The target is a VOC domain-containing protein from Propionibacteriales.

Target sequence: MISAAPIRFTANIDEMRRFLELLGFEAHIVSERKSPPNLTWVEMRGDVSIIGLHGADREESYVMFDTDEPLEALQARLQEAGFNDARITDEAWGRMLEVTDPQGESVQVNERMKDTYGYRVVD

Starting binder sequence: SIEGRLSIKFGVMLWLTLRYLRKRYPRIPEEDIEDLIEALEEYFEENVEDFIREFESIEEIIEHLRRVIKIAVRRFIAEFREENGDDDDDDDD

Co-folded model of the target and the binder:
């Protein structure tokens, strides 16, 4: 399974928060830092997804991905297709794969952590 | 700006860190996780101009920030494990 996690960076966080609320998202403030620069950070929570909303000095959208596939298998498939800089790292937030897309942008795919609720004992 | 680019990169790292800690360590109160994130944002704000002066490239600053987060997370988890599983309000007695 593969999923996407969008983050919107904005110089206009109060306006963007209100707009996303009009679309039906609910705000959860993670950090409220209104001093310049405004680095306020809000999770915009929808029915099935979360959009990150973070203060910045400009407008930019970023998308990261989560996968259930073994990262080594994904890496091998990407490398076979010519994406030779695909690499796996072990970061503070777990394992991830980074790769450059065909337009030169960095793409990040995170190893999805197992859901502890509904966890089954493996014997 | 260089600071703006770094702020966006760091923001992504903090988002990933928040998601990781919530899922991996569900017993840690969400408020404590968010306090860690706030502290890391503050650290960035206080030091980013020095990083721009002292490092040779944005890439080196990004790698430094990854290491800072890794150390901070490791200490945060260790501190939680060594306490009674509580906030600061009920230790010391």
């Amino acid at each position: 399974m593969i999923s996407a996690a969008p983050i919107r960076f904005t110089a206009n966080i109060d306006e963007m928060r209100r707009f996303l609320e009009l679309l039906g998202f609910e705000a959860h403030i993670v950090s409220e830092r209104k001093s310049p620069p405004n680095l306020t950070w809000v999770e915009m929570r929808g029915d099935v997804s979360i959009i990150g909303l973070h203060g910045a000095d400009r407008e930019e959208s970023y998308v990261m991905f989560d996968t259930d596939e073994p990262l080594e298998a994904l890496q091998a498939r990407l490398q076979e297709a010519g994406f030779n800089d695909a690499r796996i790292t072990d970061e503070a937030w777990g394992r991830m794969l980074e790769v450059t897309d065909p337009q030169g942008e960095s793409v990040q795919v995170n190893e999805r952590m197992k859901d502890t609720y509904g966890y089954r004992v493996v014997d | 700006s260089i600071e703006g680019r770094l702020s966006i990169k760091f923001g992504v790292m903090l988002w990933l860190t928040l998601r990781y800690l919530r899922k991996r360590y569900p017993r840690i109160p969400e408020e404590d996780i968010e306090d860690l994130i706030e502290a890391l944002e503050e650290y960035f704000e206080e030091n980013v101009e020095d990083f721009i002066r002292e490092f040779e490239s944005i890439e080196e600053i990004i790698e430094h920030l990854r290491r800072v987060i890794k150390i901070a997370v490791r200490r945060f988890i260790a501190e939680f494990r060594e306490e009674n599983g509580d906030d600061d309000d009920d230790d010391d007695d």

All structures here are computed, and each reported effect rests on a prediction of the interface, not on a measurement.

## Variant 1

Q: The starting binder is the template. Its W15, in helix 1, lies against target I7, W41, E43, I50, G52 and M64, while I58 in helix 3 makes no lasting contact. What do W15→Y and I58→P do?

A: Predicted affinity is about the same, so the template stays. Tyrosine loses target E43 and I50 but keeps the rest, suggesting that a smaller ring covers the essential surface.

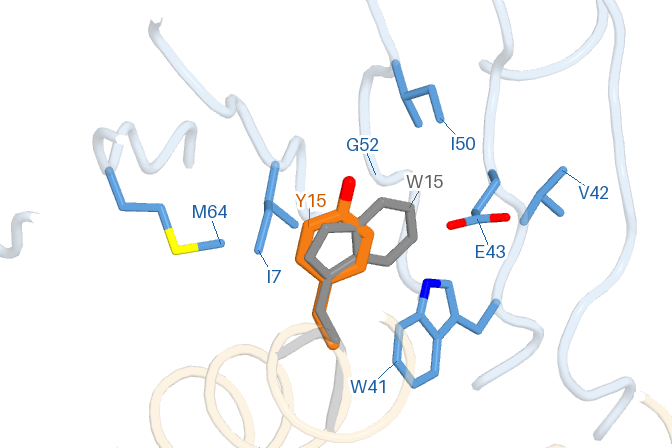
W15→Y among target I7, W41, E43, I50, G52 and M64, with the old side chain gray, the new one orange and target residues blue. These views use one predicted model apiece and draw its polar contacts as dashes; only those that persist from model to model count as bonds in the text.

## Variant 2

Q: Binder L18 rests on target V30 and W41, and E34 in helix 2 touches target V30 and hydrogen-bonds to H28. What follows from W15→F, L18→K and E34→D?

A: The variant is a comparable predicted binder and is not kept. F15 packs as tyrosine did, and D34 preserves the old contacts. K18 adds a salt bridge to target E43, perhaps offset by the nearby positive charge of target R45.

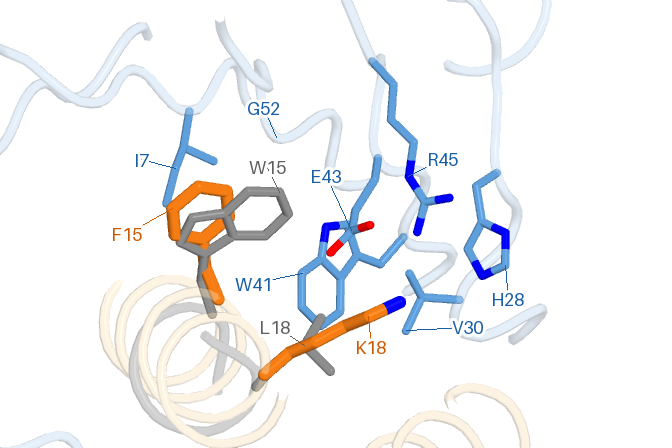
W15→F and L18→K with target I7, V30, W41, E43 and R45.

## Variant 3

Q: Binder S1 hydrogen-bonds to target D57, I8 touches target F9, A56, R58 and E60, and E38 hydrogen-bonds to target S31. How do S1→H, I8→F and E38→Y fare?

A: Predicted affinity hardly moves, and the template stands. The binder shifts: H1 loses its hold, F8 meets target F9, E60, S61 and Y62, and Y38 adds target R33 and L39. Gains and losses may cancel.

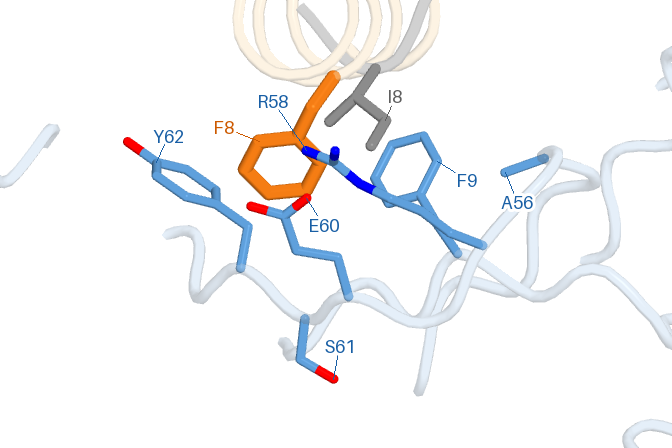
I8→F with target F9, A56, R58, E60, S61 and Y62.

## Variant 4

Q: What does E38→Y do alone, replacing the binder's hydrogen-bond partner for target S31?

A: It leaves predicted affinity level and is dropped. Tyrosine lies against target R33 instead of bonding to S31, apparently an even trade.

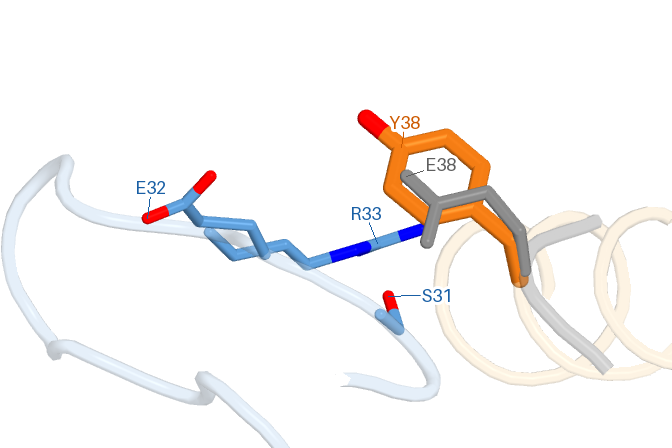
E38→Y beside target S31, E32 and R33.

## Variant 5

Q: Binder G11 in helix 1 only grazes target F9 and H54, and E59 in helix 3 has no regular partner. What comes of G11→Q and E59→Q?

A: This is a better predicted binder and becomes the template. Q11 packs against both target rings and hydrogen-bonds to H54, while Q59 stays off the interface. Filling the space beside glycine is the likely benefit, though neither mutation is tested alone.

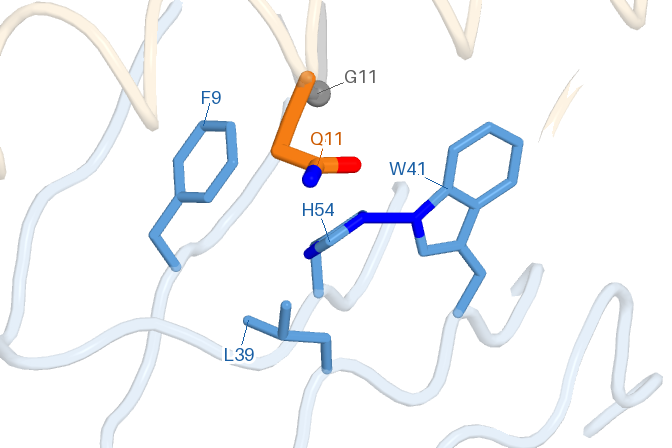
G11→Q with target F9, L39, W41 and H54.

## Variant 6

Q: Binder R19 forms a salt bridge with target D66, loop residue P26 makes no stable contact, and I69 in helix 3 touches target A92. What happens with R19→K, P26→D and I69→P?

A: Predicted affinity is far lower, and the variant is discarded. The model cannot place it reliably. Proline may disrupt helix 3, but the other mutations could share the blame.

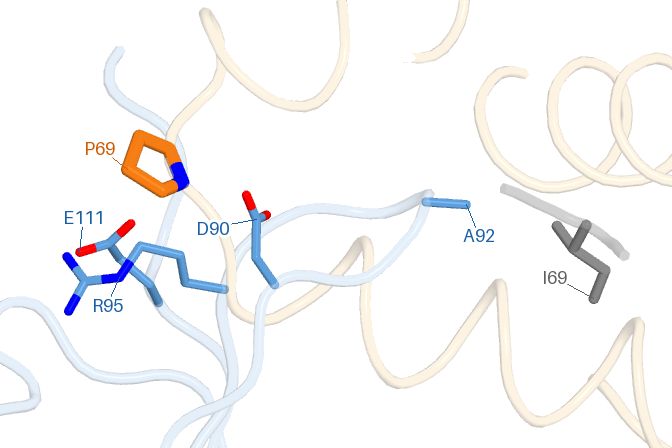
I69→P, overlaid on the earlier pose, near target D90, A92, R95 and E111.

## Variant 7

Q: In the binder, E34 now brushes target V30, E41 pairs with target R33, and R66 touches target E91 and pairs with E98. What is the effect of E34→T, E41→D and R66→F?

A: The result is a poorer predicted binder, so the template holds. T34 rests on target V30 and D41 keeps its salt bridge. F66 contacts target E91 and W93 but cannot pair with E98, a plausible cost in this acidic patch.

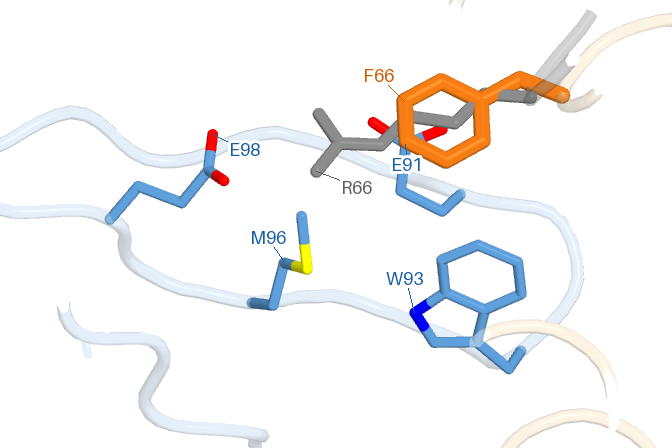
R66→F with target E91, W93, M96 and E98.

## Variant 8

Q: Binder L16 sits against target M64 and W93, and R22 skims target V30 and E43. Where do L16→Y and R22→E lead?

A: They give lower predicted affinity and are not kept. Y16 additionally reaches target N110, E22 finds no partner, and binder L18 and I37 lose packing. Tyrosine may crowd its site, or target E43 may repel the new glutamate.

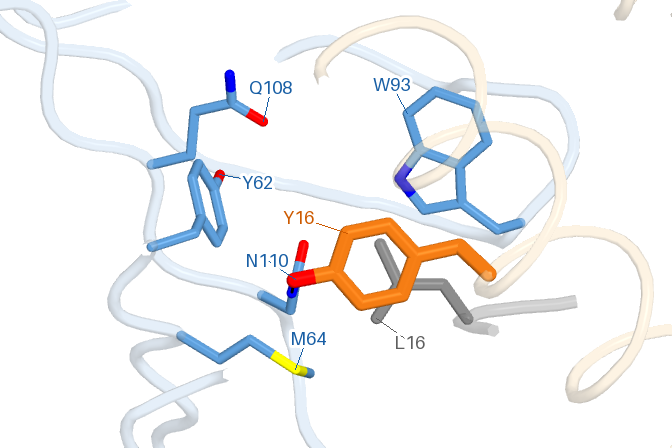
L16→Y with target Y62, M64, W93, Q108 and N110.

## Variant 9

Q: Binder R19 in helix 1 pairs with target D66. What does R19→Q do?

A: This single mutation makes a poorer predicted binder and is rejected. Glutamine holds no lasting contact, and binder W15 loses target E43. The missing salt bridge is the likely cause, since a neutral amide cannot match the acid's charge.

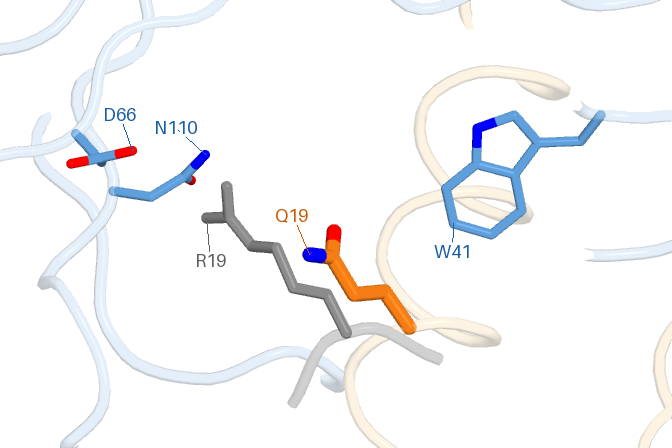
R19→Q with target W41, D66 and N110.

## Variant 10

Q: Binder E45 in helix 2 has no consistent target contact in this template. What about E45→V?

A: Predicted affinity is essentially unchanged, as is the template. Valine makes no contact either, which probably explains the tolerance.

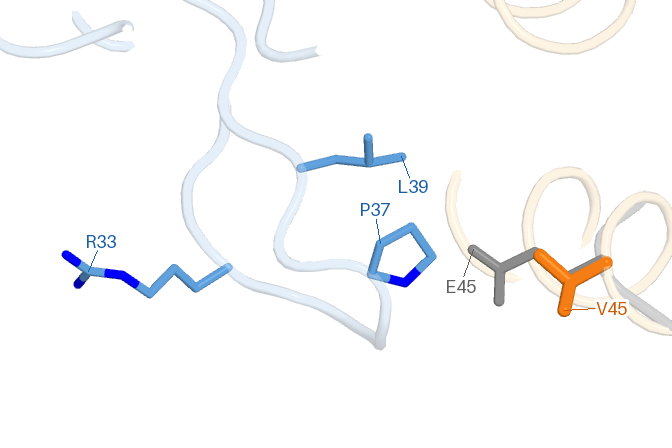
E45→V near target R33, P37 and L39.

## Variant 11

Q: Along binder helix 1, V12 contacts target F9 and Y62, T17 grazes target A92 and W93, and K23 lies on target M113. How do V12→N, T17→Y and K23→F turn out?

A: They yield a much poorer predicted binder, which is set aside. With no trustworthy pose, contacts cannot explain the loss. A polar asparagine against aromatic rings may be costly, as may the added bulk at 17 and 23.

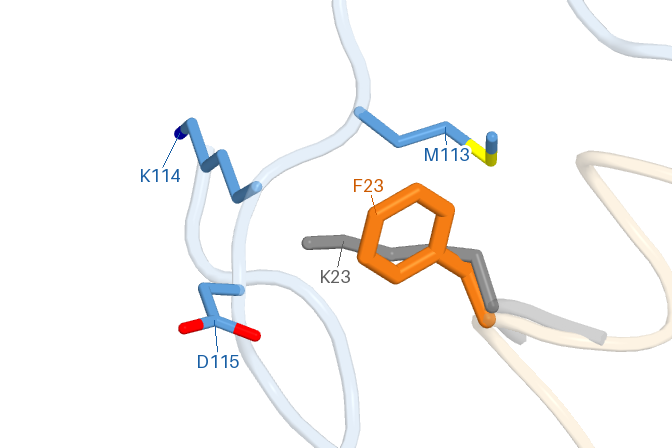
K23→F, overlaid on the earlier pose, beside target M113, K114 and D115.

## Variant 12

Q: Binder V12 rests on target F9 and Y62, and binder E41 pairs with target R33. What do V12→I and E41→L bring?

A: Predicted affinity is lower, and the template remains. I12 touches the same rings and L41 meets target R33 without a salt bridge, while binder W15 loses target E43 and G52. The larger isoleucine may nudge helix 1 out of place, though its effect is not isolated.

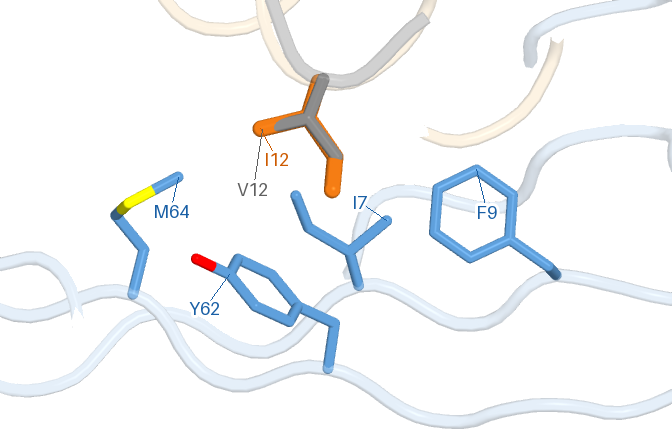
V12→I with target I7, F9, Y62 and M64.

## Variant 13

Q: Binder I8 touches target F9 and E60, L18 touches target V30 and W41, and E41 pairs with target R33. What results from I8→K, L18→R and E41→N?

A: Predicted affinity is higher, making this the new template. K8 forms a salt bridge with target E60, R18 lies along target W41, and N41 hydrogen-bonds to target N38. The pose shifts, with binder D35 and E38 now pairing with target R33. Better charge matching may be responsible, but no single mutation can be credited.

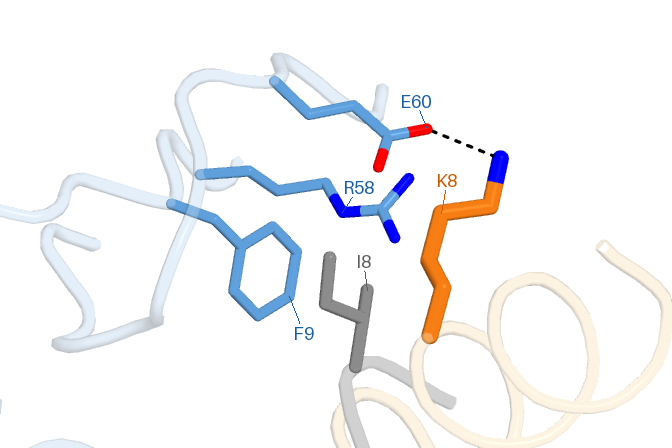
I8→K with target F9, R58 and E60.

## Variant 14

Q: Binder Y20 in helix 1 covers target W93 and M113. What does Y20→S do?

A: The variant is an equivalent predicted binder and is not adopted. Serine still touches target W93, and binder R24 takes up target M113, perhaps compensating for the ring.

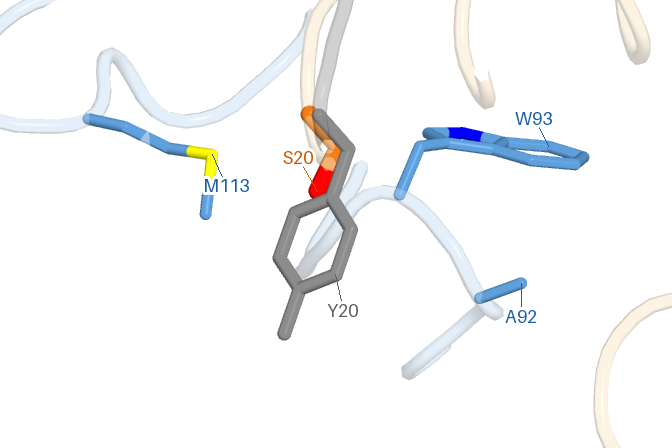
Y20→S with target A92, W93 and M113.

## Variant 15

Q: D93, at the end of the binder's acidic tail, has no settled target contact. What follows from D93→A?

A: Predicted affinity stays about the same, and the template is retained. Alanine is likewise unengaged, so this position probably contributes little.

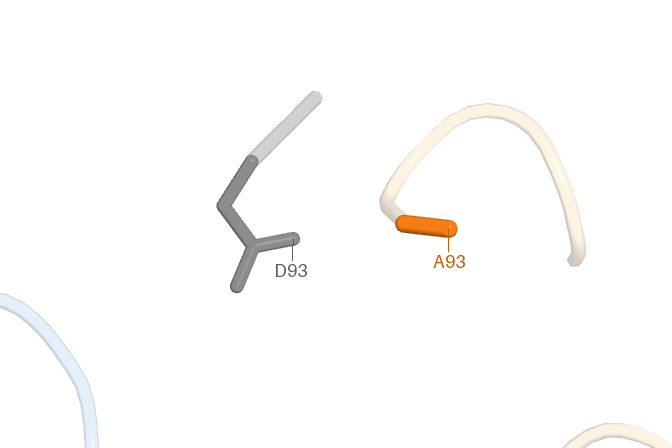
D93→A, with the old binder overlaid on the new pose and no target residue close enough to draw.

## Variant 16

Q: Binder R18 lies on target W41, and E31 in helix 2 just reaches target R33. How do R18→F and E31→S fare?

A: Together they make a poorer predicted binder and are dropped. F18 contacts target I29 and W41, and the backbone of S31 hydrogen-bonds to target R33. However, binder Q11 and V12 lose target F9, and binder E34 loses its hydrogen bond to target W41, possibly because the rigid ring displaces helix 1.

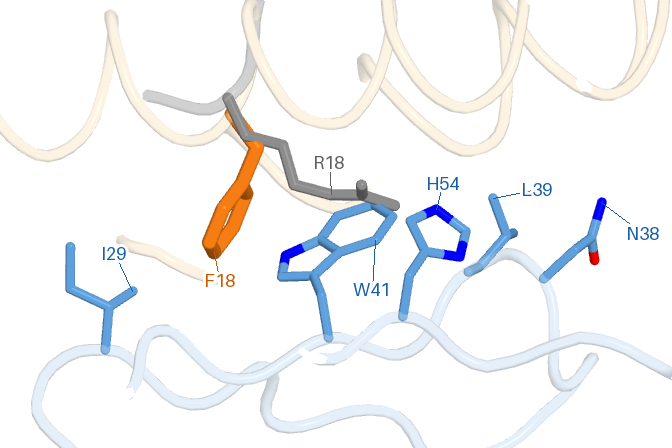
R18→F with target I29, N38, L39, W41 and H54.

## Variant 17

Q: Binder M13 in helix 1 presses on target W93. What does M13→G do?

A: It raises predicted affinity and becomes the template. Glycine scarcely touches the ring, but binder R66 now reaches target W93, K8 reaches target Y62, and K9 pairs with target E98. Although glycine usually destabilizes helices, removing bulk here may let these residues settle closer.

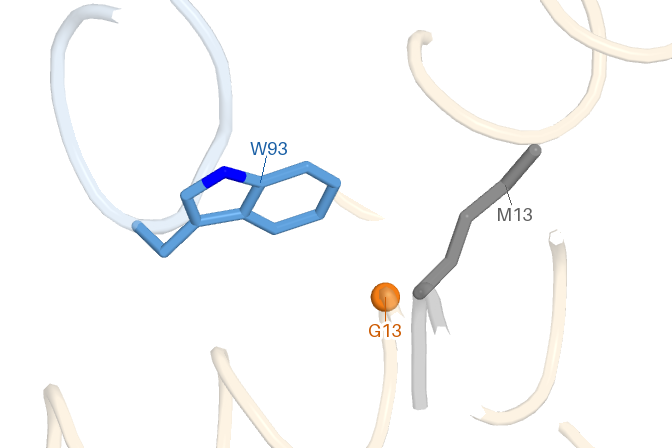
M13→G beside target W93.

## Variant 18

Q: Binder K9 pairs with target E98, and T17 lightly touches target A92 and W93. What comes of K9→M and T17→I?

A: The variant is a poorer predicted binder and is not kept. M9 rests on target Y62, while I17 remains marginal. Losing the salt bridge is the likeliest cost, though the mutations are not separated.

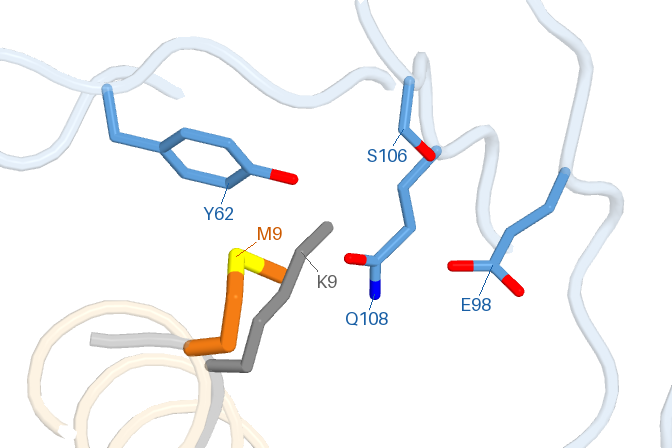
K9→M with target Y62, E98, S106 and Q108.

## What the predictions favor

The best design is variant 17, carrying I8→K, G11→Q, M13→G, L18→R, E41→N and E59→Q. It is a far better predicted binder than the start, with a confidently modelled interface.

Final binder sequence: SIEGRLSKKFQVGLWLTRRYLRKRYPRIPEEDIEDLIEALNEYFEENVEDFIREFESIQEIIEHLRRVIKIAVRRFIAEFREENGDDDDDDDD

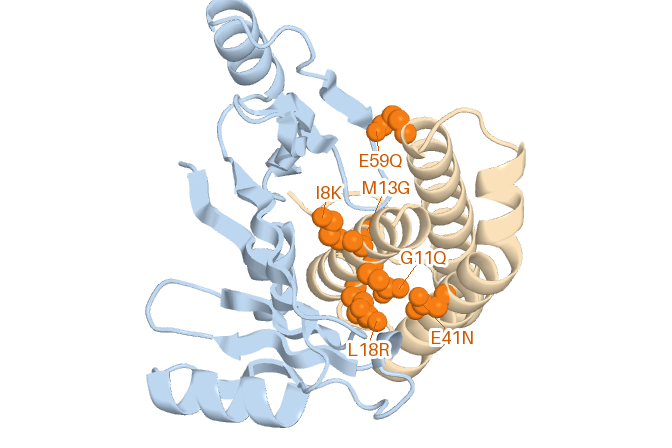
The final complex, with the target pale blue, the binder pale orange and side chains that differ from the start as orange spheres.

Binder helix 1 carries the core of the interface. The predictions favor an aromatic ring at 15 against target I7, W41 and G52, valine at 12 against target F9 and Y62, and leucine at 16 against target M64 and W93. Glutamine at 11 suits target H54, and glycine is preferred to methionine at 13, beside target W93.

Around this core, they favor complementary charges: binder K8 for target E60, K9 and R66 for target E98, R19 for target D66, R22 for target E43, and D35 and E38 for target R33. Only R19 is tested by a lone mutation that lowers predicted affinity. Binder positions 20, 45 and 93 tolerate the replacements tried.

The predictions argue against giving up the positive charges at binder 9, 19, 22 and 66, adding bulk at 12 or 16, placing phenylalanine at 18, or putting proline at 69. Apart from position 19, these cautions come from combined mutations and remain tentative.